Side-chain replacements in a minibinder against a DUF2190 family protein

The target is a DUF2190 family protein from Alphaproteobacteria.

Target sequence: MADVNYTINGQVAKGALSQSFAASGVTADMNTTGMIALTLNLGTATQAISTASLSSVGIAFARSLATTGTHTVSFGRLDGTTLYEAVTLRAGEAAVMRLAAGDYGAKAVVANSRLVISIYEG

Starting binder sequence: SLIKEIEEVIKKKIITDDEVNKIQQRLGEMAKEPPYSELMMAAMQSLLDAQAADEGPVEAKEVRKALRSILKELKKLQ

Co-folded model of the target and the binder:
């Protein structure tokens, strides 16, 4: 039985563009039991995401709690104080991904934008 | 102790995301120990859902409910 199980579905329609994507019952393993669960209240300066309670990072689920479309939040790899923004989320958008080893951080375009993120053991 | 930290946070008029996140980190550390893992991770998920459900830190109704429930469960372990 898989440790992590999720499904991703998407449909895109704009003018003549009509495409869909589906990945059902995607599975991933965890080396051990553990998770991080945070709701980050982000400012415009980069904020580190502590992963100290994990032996290694694995599958992550993220979503923006912003309600204004232009209030994007970004997260990605952190090298010292430099944030390499891999993911940006507009209001209500979400992502699932396996995180590569390394440090992570986040920031927002507008202060007090909230990012919900859970990270499971690798 | 985690129980004392939660009791102090519940008393506050305003509970900030940062205060809840510190409790989440403590729960994550406790979850590393096998007898506590399932209970602590369930608590972490309940608190995460509550944070997302509250529109902001001012009233923190769902967070307070979750923290009271977590506190009750932690006291049973003593």
């Amino acid at each position: 039985m898989a440790d992590v199980n999720y499904t991703i579905n998407g449909q895109v329609a704009k003018g003549a563009l009509s495409q869909s994507f589906a990945a059902s019952g995607v599975t991933a393993d965890m080396n051990t039991t553990g998770m991080i669960a945070l709701t980050l209240n982000l400012g415009t300066a980069t904020q580190a995401i502590s992963t100290a309670s994990l032996s290694s990072v694995g599958i992550a689920f993220a979503r923006s709690l912003a309600t204004t479309g232009t209030h994007t939040v970004s997260f990605g790899r952190l090298d010292g104080t430099t944030l390499y923004e891999a993911v940006t989320l507009r209001a209500g958008e979400a992502a699932v991904m396996r995180l590569a080893a390394g440090d992570y951080g986040a920031k927002a375009v507008v202060a007090n934008s909230r990012l919900v993120i859970s990270i499971y053991e690798g | 102790s985690l129980i004392k930290e939660i009791e102090e946070v519940i008393k506050k008029k305003i509970i900030t995301d940062d205060e809840v996140n510190k409790i989440q980190q403590r729960l994550g550390e406790m979850a590393k120990e096998p007898p506590y893992s399932e209970l602590m991770m369930a608590a972490m998920q309940s608190l995460l859902d509550a944070q997302a459900a509250d529109e902001g830190p001012v009233e923190a109704k769902e967070v307070r409910k979750a923290l009271r429930s977590i506190l009750k469960e932690l006291k049973k372990l003593q």

All structures and binding outcomes described here are computed predictions, and none has been measured in an experiment.

1. The first variant combines Q24N and E38A. The binder's Gln24, in helix 2, rests against target Ala37, while its Glu38, in helix 3, has no lasting contact with the target. The result is a large predicted loss, so the starting design remains the parent sequence, the one on which the next variant is built. The variant cannot be placed on the target reliably. Asparagine keeps glutamine's amide but is one methylene shorter and may fall short of Ala37, although an effect of E38A cannot be excluded.

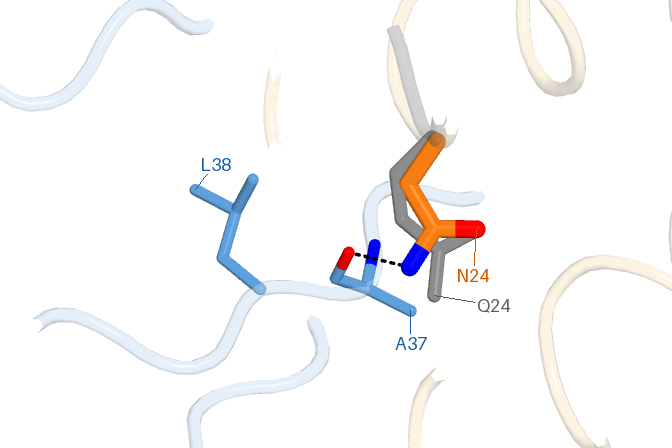
Q24N is shown beside target Ala37 and Leu38, with the old side chain in gray, the new one in orange and target residues in blue. These views use one predicted model apiece and draw its polar contacts as dashes; only those that persist from model to model count as bonds in the text.

2. N21R and Q24W both fall in helix 2. The binder's Asn21 lies against target Leu38 and hydrogen-bonds to the backbone of target Thr39, next to where binder Gln24 meets target Ala37. Together the replacements bring a large predicted loss, and no dependable binding geometry emerges. Both new side chains are much bigger than the old ones and may keep the helix from approaching this target strand.

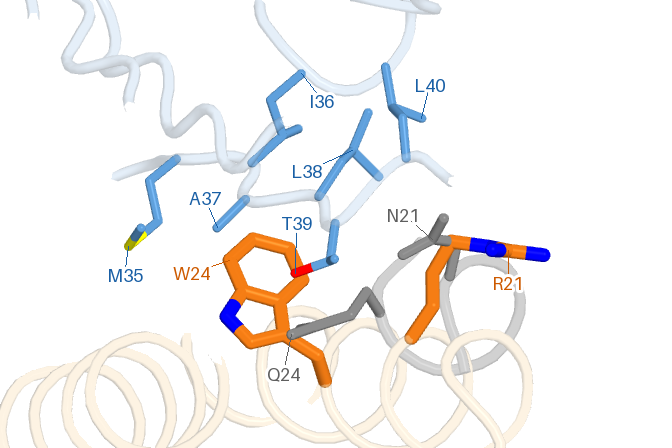
Q24W and N21R appear with the target strand from Met35 to Leu40.

3. This variant carries D17M, Q24T, L48D and Q51E. In binder helix 2, Asp17 touches target Asn41 and forms a salt bridge with target Arg114, and Gln24 meets target Ala37. In helix 3, Leu48 covers target Ala37, Leu38 and Val116, while Gln51 touches target Thr39 and bonds through its own backbone to Arg114. A large predicted loss follows, with the binder's placement uncertain. Removing the salt bridge and pressing a carboxylate against a nonpolar patch are both plausible costs, but the four effects cannot be separated.

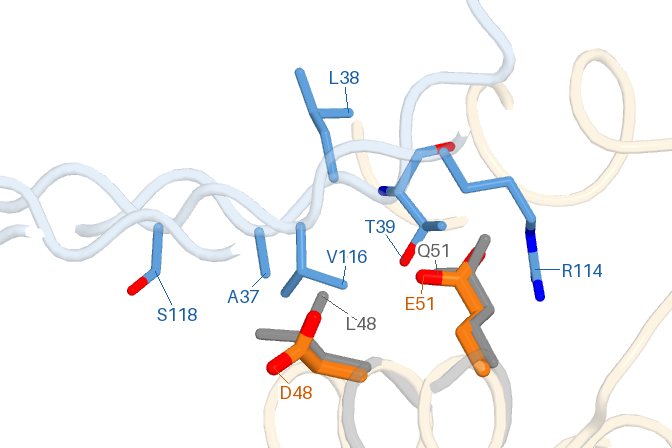
L48D and Q51E are overlaid on the parent's pose, near target Ala37, Leu38, Thr39, Arg114 and Val116.

4. Next come M44S and G56A. Met44, in binder helix 3, lies across target Met35, Ile36 and Ala37, and the binder's loop residue Gly56 only grazes target Arg114. The pair gives a predicted loss. With no trustworthy complex to inspect, one reasonable guess is that small, polar serine cannot cover the nonpolar surface that methionine does. Alanine might also restrict a loop that relies on glycine's flexibility.

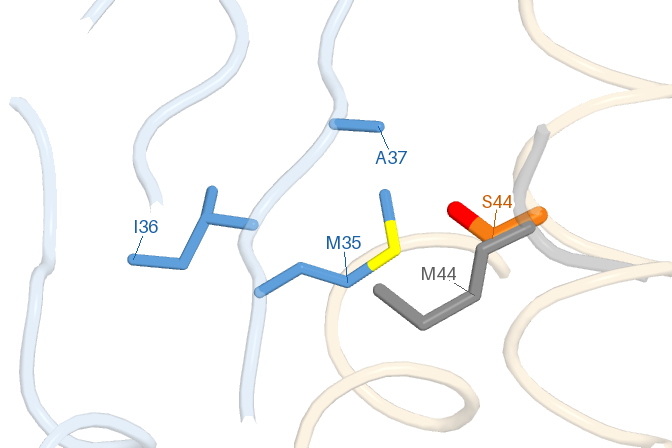
M44S is drawn with target Met35, Ile36 and Ala37.

5. M41R is a single replacement in helix 3, where the binder's Met41 sits against target Thr33, Gly34 and Met35. On its own it causes a large predicted loss, and the binder no longer has a well-defined position. Arginine is long and flexible like methionine, but its charged tip needs water or hydrogen-bond partners. This patch, where a target loop runs into a strand, probably suits an uncharged, hydrophobic side chain.

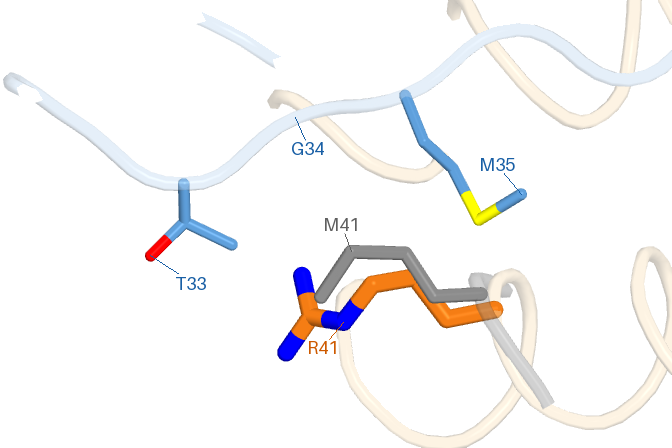
M41R is shown next to target Thr33, Gly34 and Met35.

6. M41Y, M44F, A52L and D54Y are made together. The binder's two methionines span target Thr33 to Ala37, its Ala52 touches target Leu65, and the backbone of its Asp54 hydrogen-bonds to target Arg114. The outcome is a predicted loss, with no reliable view of the new contacts. Every replacement adds bulk, so crowding is possible, but this variant does not show that any one of them is harmful alone.

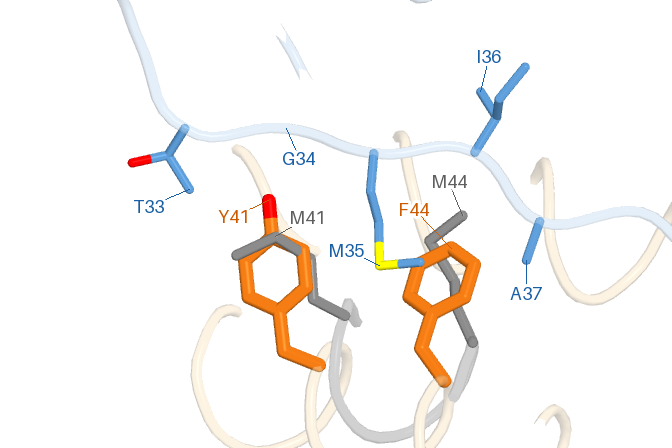
M41Y and M44F appear alongside target residues Thr33 to Ala37.

7. D17K and E55R each turn a negative binder residue positive. Asp17 touches target Asn41 and pairs with target Arg114, which Glu55, in the binder's loop, just brushes. The predicted loss is large, and the variant finds no convincing fit. Electrostatics is the likely cause, since a salt bridge is removed and positive charges now stand near the positive Arg114.

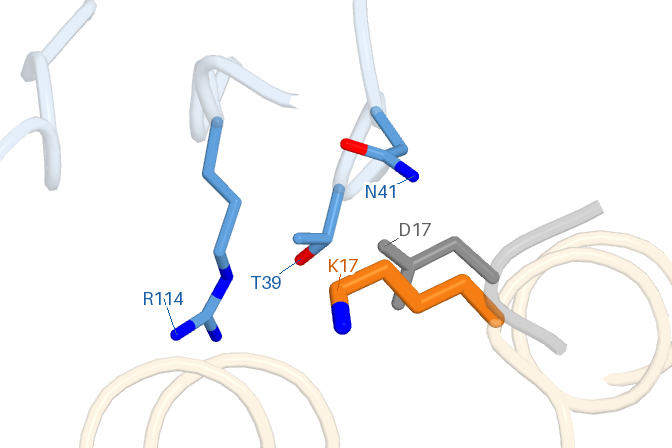
D17K is drawn with target Thr39, Asn41 and Arg114.

8. G28A adds a methyl group in binder helix 2, where Gly28 makes only glancing contact with target Met35 and Ser53. It yields a predicted gain and enters the parent sequence. Ala28 touches the same residues just as lightly, so the contacts do not explain the gain. Alanine favors helices much more than glycine does, and it may steady the helix in the shape that meets the target.

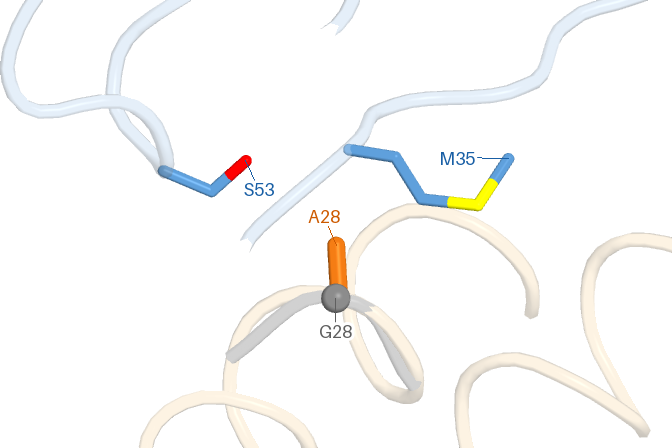
G28A is shown with target Met35 and Ser53.

9. N21S shortens the binder residue that lies on target Leu38 and hydrogen-bonds to the backbone of target Thr39. This small alteration produces a large predicted loss and leaves the bound arrangement unresolved. Serine can form hydrogen bonds too, but probably cannot reach the same partner. A strand's backbone has little freedom to move toward a side chain, so the length and geometry of asparagine's amide may both matter here.

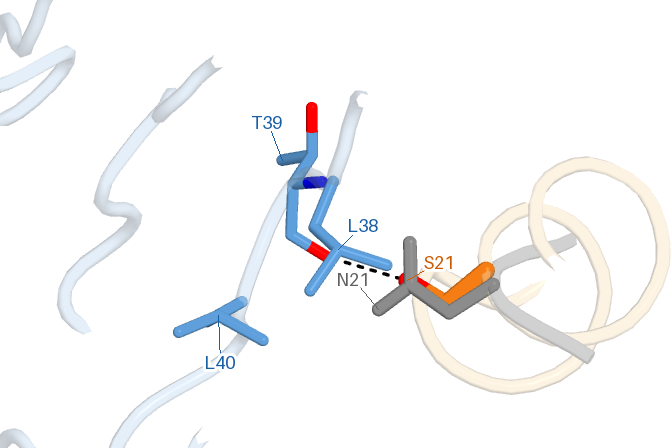
N21S appears beside target Leu38, Thr39 and Leu40.

10. Q25L is paired with E59D. Gln25, in binder helix 2, skims target Leu38 and Ser50, whereas the binder's loop residue Glu59 has no persistent target contact. A large predicted gain results, and both replacements join the parent sequence. Leu25 now settles against Leu38 and Ser50, and binder Asp17 adds a hydrogen bond to target Asn41. Because binder Asp59 still makes no regular contact, hydrophobic packing between the leucines is the likelier explanation, though Q25L is not tested alone.

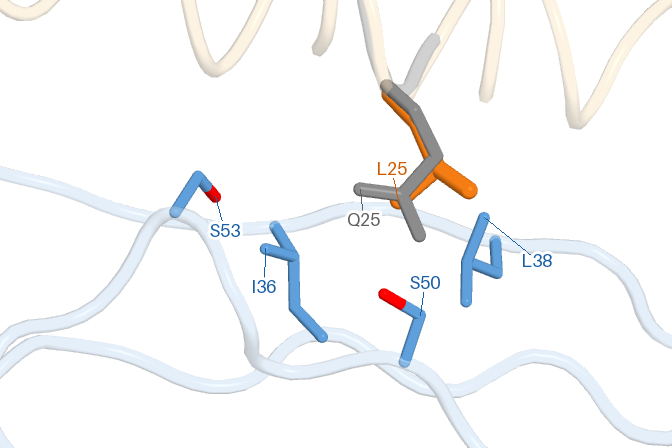
Q25L is drawn among target Ile36, Leu38, Ser50 and Ser53.

11. The next variant contains M41F, L48A, E55N and P57S. In the parent sequence, Met41 contacts target Thr33 and Met35, and Leu48 contacts target Ala37, Leu38 and Val116. In the binder's loop, Glu55 grazes target Arg114 and Pro57 has no stable contact. The set gives a predicted gain, and all four are carried forward. Phe41 covers target Gly34 as well as Thr33 and Met35, while Ala48 only skims target Ala37 and Thr39, and the contacts at 55 and 57 are unchanged. New hydrogen bonds link binder Glu29 to target Ser53, binder Lys32 to that serine's backbone, and binder Gln51 to the backbone of target Thr39. A flat ring may lie well over glycine, and a smaller residue at 48 may let the helices settle, but neither idea is tested separately.

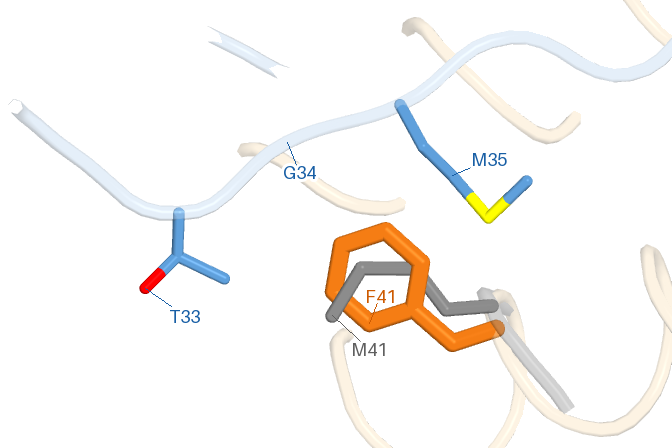
M41F is shown against target Thr33, Gly34 and Met35.

12. K13D, D17Q, E38L and N55G come as a group. The binder's Lys13 and Glu38 have no regular target partners, its Asp17 bonds to target Asn41 and Arg114, and its Asn55 lightly touches Arg114. The variant shows a large predicted loss. Gln17 hydrogen-bonds to Arg114 and the target's Thr39 backbone, and the backbone of Gly55 bonds to Arg114 and the target's Leu65 backbone. However, the salt bridge is gone, and binder Gln51 loses its hydrogen bonds to Thr39 and Arg114. The new neutral bonds apparently do not repay those losses, although the other replacements may contribute.

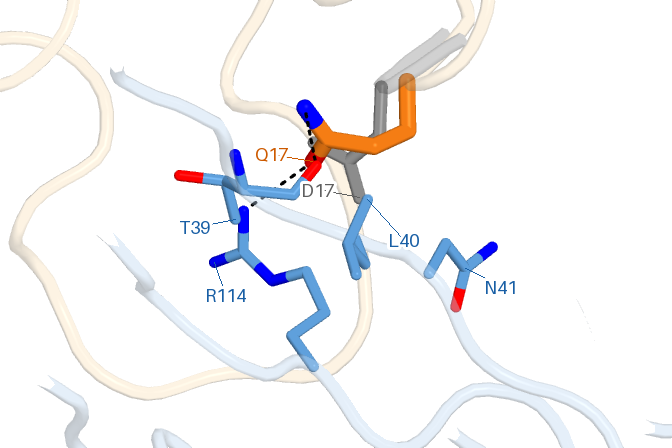
D17Q appears with target Thr39, Leu40, Asn41 and Arg114.

13. Here the replacements are N21I, K32L, Q51Y and A52M. The binder's Asn21 and Gln51 hydrogen-bond to the backbone of target Thr39, and its Lys32 to that of target Ser53. Binder Ala52 sits loosely among target Thr39, Arg63, Leu65, Arg114 and Val116. A large predicted loss ensues, and no credible bound structure is obtained. Isoleucine and leucine side chains cannot hydrogen-bond, which may leave target backbone groups without partners, and the larger residues at 51 and 52 may not fit.

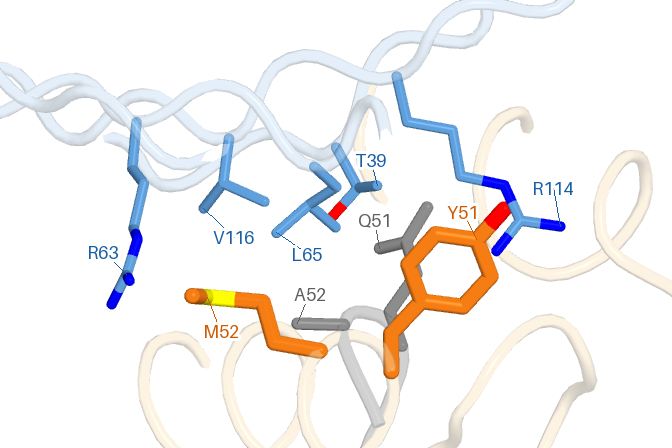
A52M and Q51Y are drawn with target Thr39, Arg63, Leu65, Arg114 and Val116.

14. F41L exchanges the binder's ring over target Thr33, Gly34 and Met35 for a smaller aliphatic group. The change leads to a predicted loss. Leu41 reaches only Met35, and binder Glu29 and Lys32 lose their hydrogen bonds to target Ser53, although binder Gln24 gains one to the backbone of target Ala37. This single replacement suggests that being hydrophobic is not enough at position 41, and that the breadth of the ring matters.

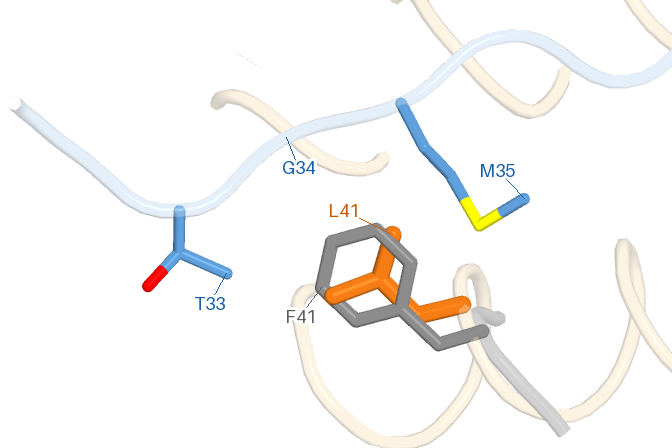
F41L is shown beside target Thr33, Gly34 and Met35.

15. S69E puts a negative charge in binder helix 4, where Ser69 has no sustained contact with the target. Predicted binding is essentially unchanged, and the parent sequence keeps serine. Glu69 does not engage the target either, which probably explains why the charge makes so little difference.

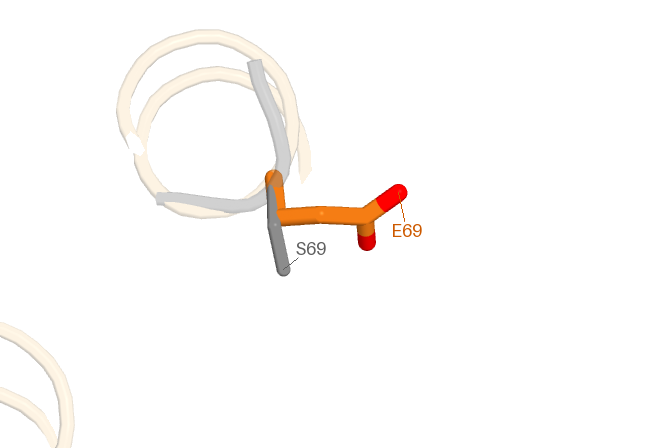
S69E is shown with no target residue near enough to draw.

16. L25I and F41I place isoleucine at two binder positions. Leu25 rests on target Leu38 and Ser50, and Phe41 on target Thr33, Gly34 and Met35. The combination registers a predicted loss. Ile25 keeps only Ser50, Ile41 merely brushes Thr33 and Met35, and the bonds from binder Glu29 and Lys32 to target Ser53 disappear again. Isoleucine branches close to the backbone, which may give it an unsuitable shape for these patches, though the share of each replacement is unknown.

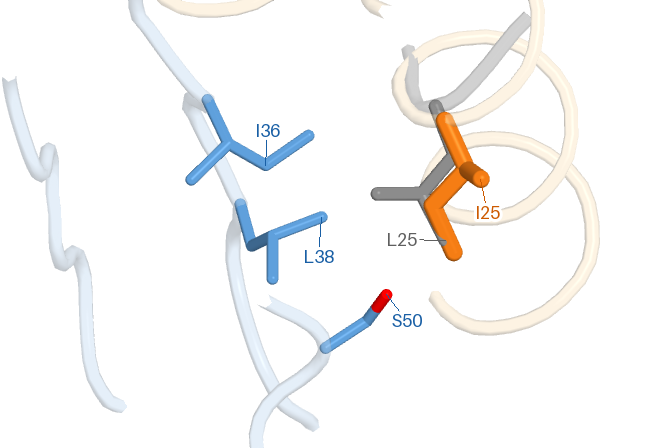
L25I appears with target Ile36, Leu38 and Ser50.

17. E62K reverses a charge in binder helix 4, where Glu62 has no consistent target partner. It brings a predicted gain and is kept. Lys62 also stays out of steady contact, but binder Asn55 now lies against target Leu65 and Thr67 and bonds through its backbone to target Arg114. No direct contact at 62 accounts for the gain, so the new charge may act indirectly, perhaps by shifting the preceding loop.

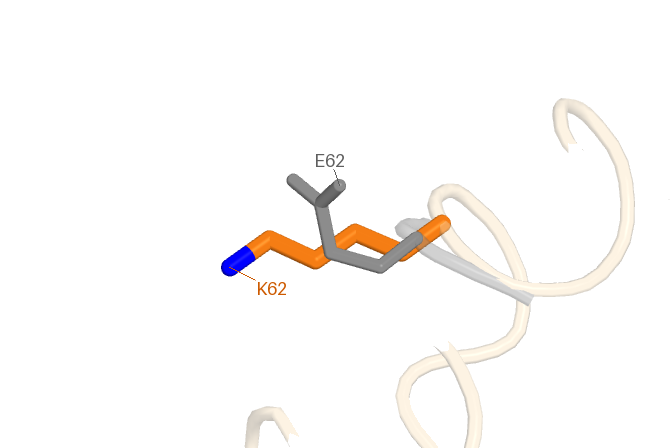
E62K is shown without target residues, as none lies close enough.

The best design carries Q25L, G28A, M41F, L48A, E55N, P57S, E59D and E62K. It shows a large predicted gain over the start, and its interface is modelled with confidence.

Final binder sequence: SLIKEIEEVIKKKIITDDEVNKIQLRLAEMAKEPPYSELMFAAMQSLADAQAADNGSVDAKKVRKALRSILKELKKLQ

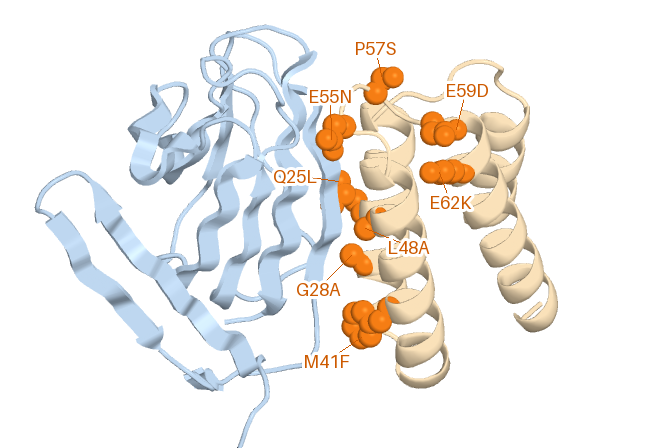
The whole final complex is shown with the target in pale blue, the binder in pale orange and side chains that differ from the start as orange spheres.

The predictions favor a binder that lays helices 2 and 3 along the target's Met35 to Asn41 strand and covers its nonpolar parts with well-matched shapes. On the binder, this means a broad phenylalanine ring at 41 over target Thr33 to Met35, leucine at 25 against target Leu38, and methionine at 44 on target Met35 and Ile36. Alanine is preferred to glycine at 28 and ends up against target Ile36, while glutamine at 24 stays on target Ala37. Position 48 can be small, at least alongside the replacements that accompany it.

The favored polar contacts appear to depend on charge and reach. Binder Asp17 supplies a negative charge for target Arg114, and the amides of binder Asn21 and Gln51 bond to the target's Thr39 backbone. Binder Glu29 and Lys32 engage target Ser53, and the binder's loop backbone at 54, 55 and 57 offers further partners to Arg114.

The clearest things to avoid, each a predicted loss on its own, are serine at 21 and arginine or leucine at 41. With less certainty, because the replacements come in groups, the predictions also disfavor removing or reversing the charge at 17, putting isoleucine at 25 or 41, introducing serine at 44 or aspartate at 48, and trading the side chains that bond to the target's backbone for nonpolar or bulky ones.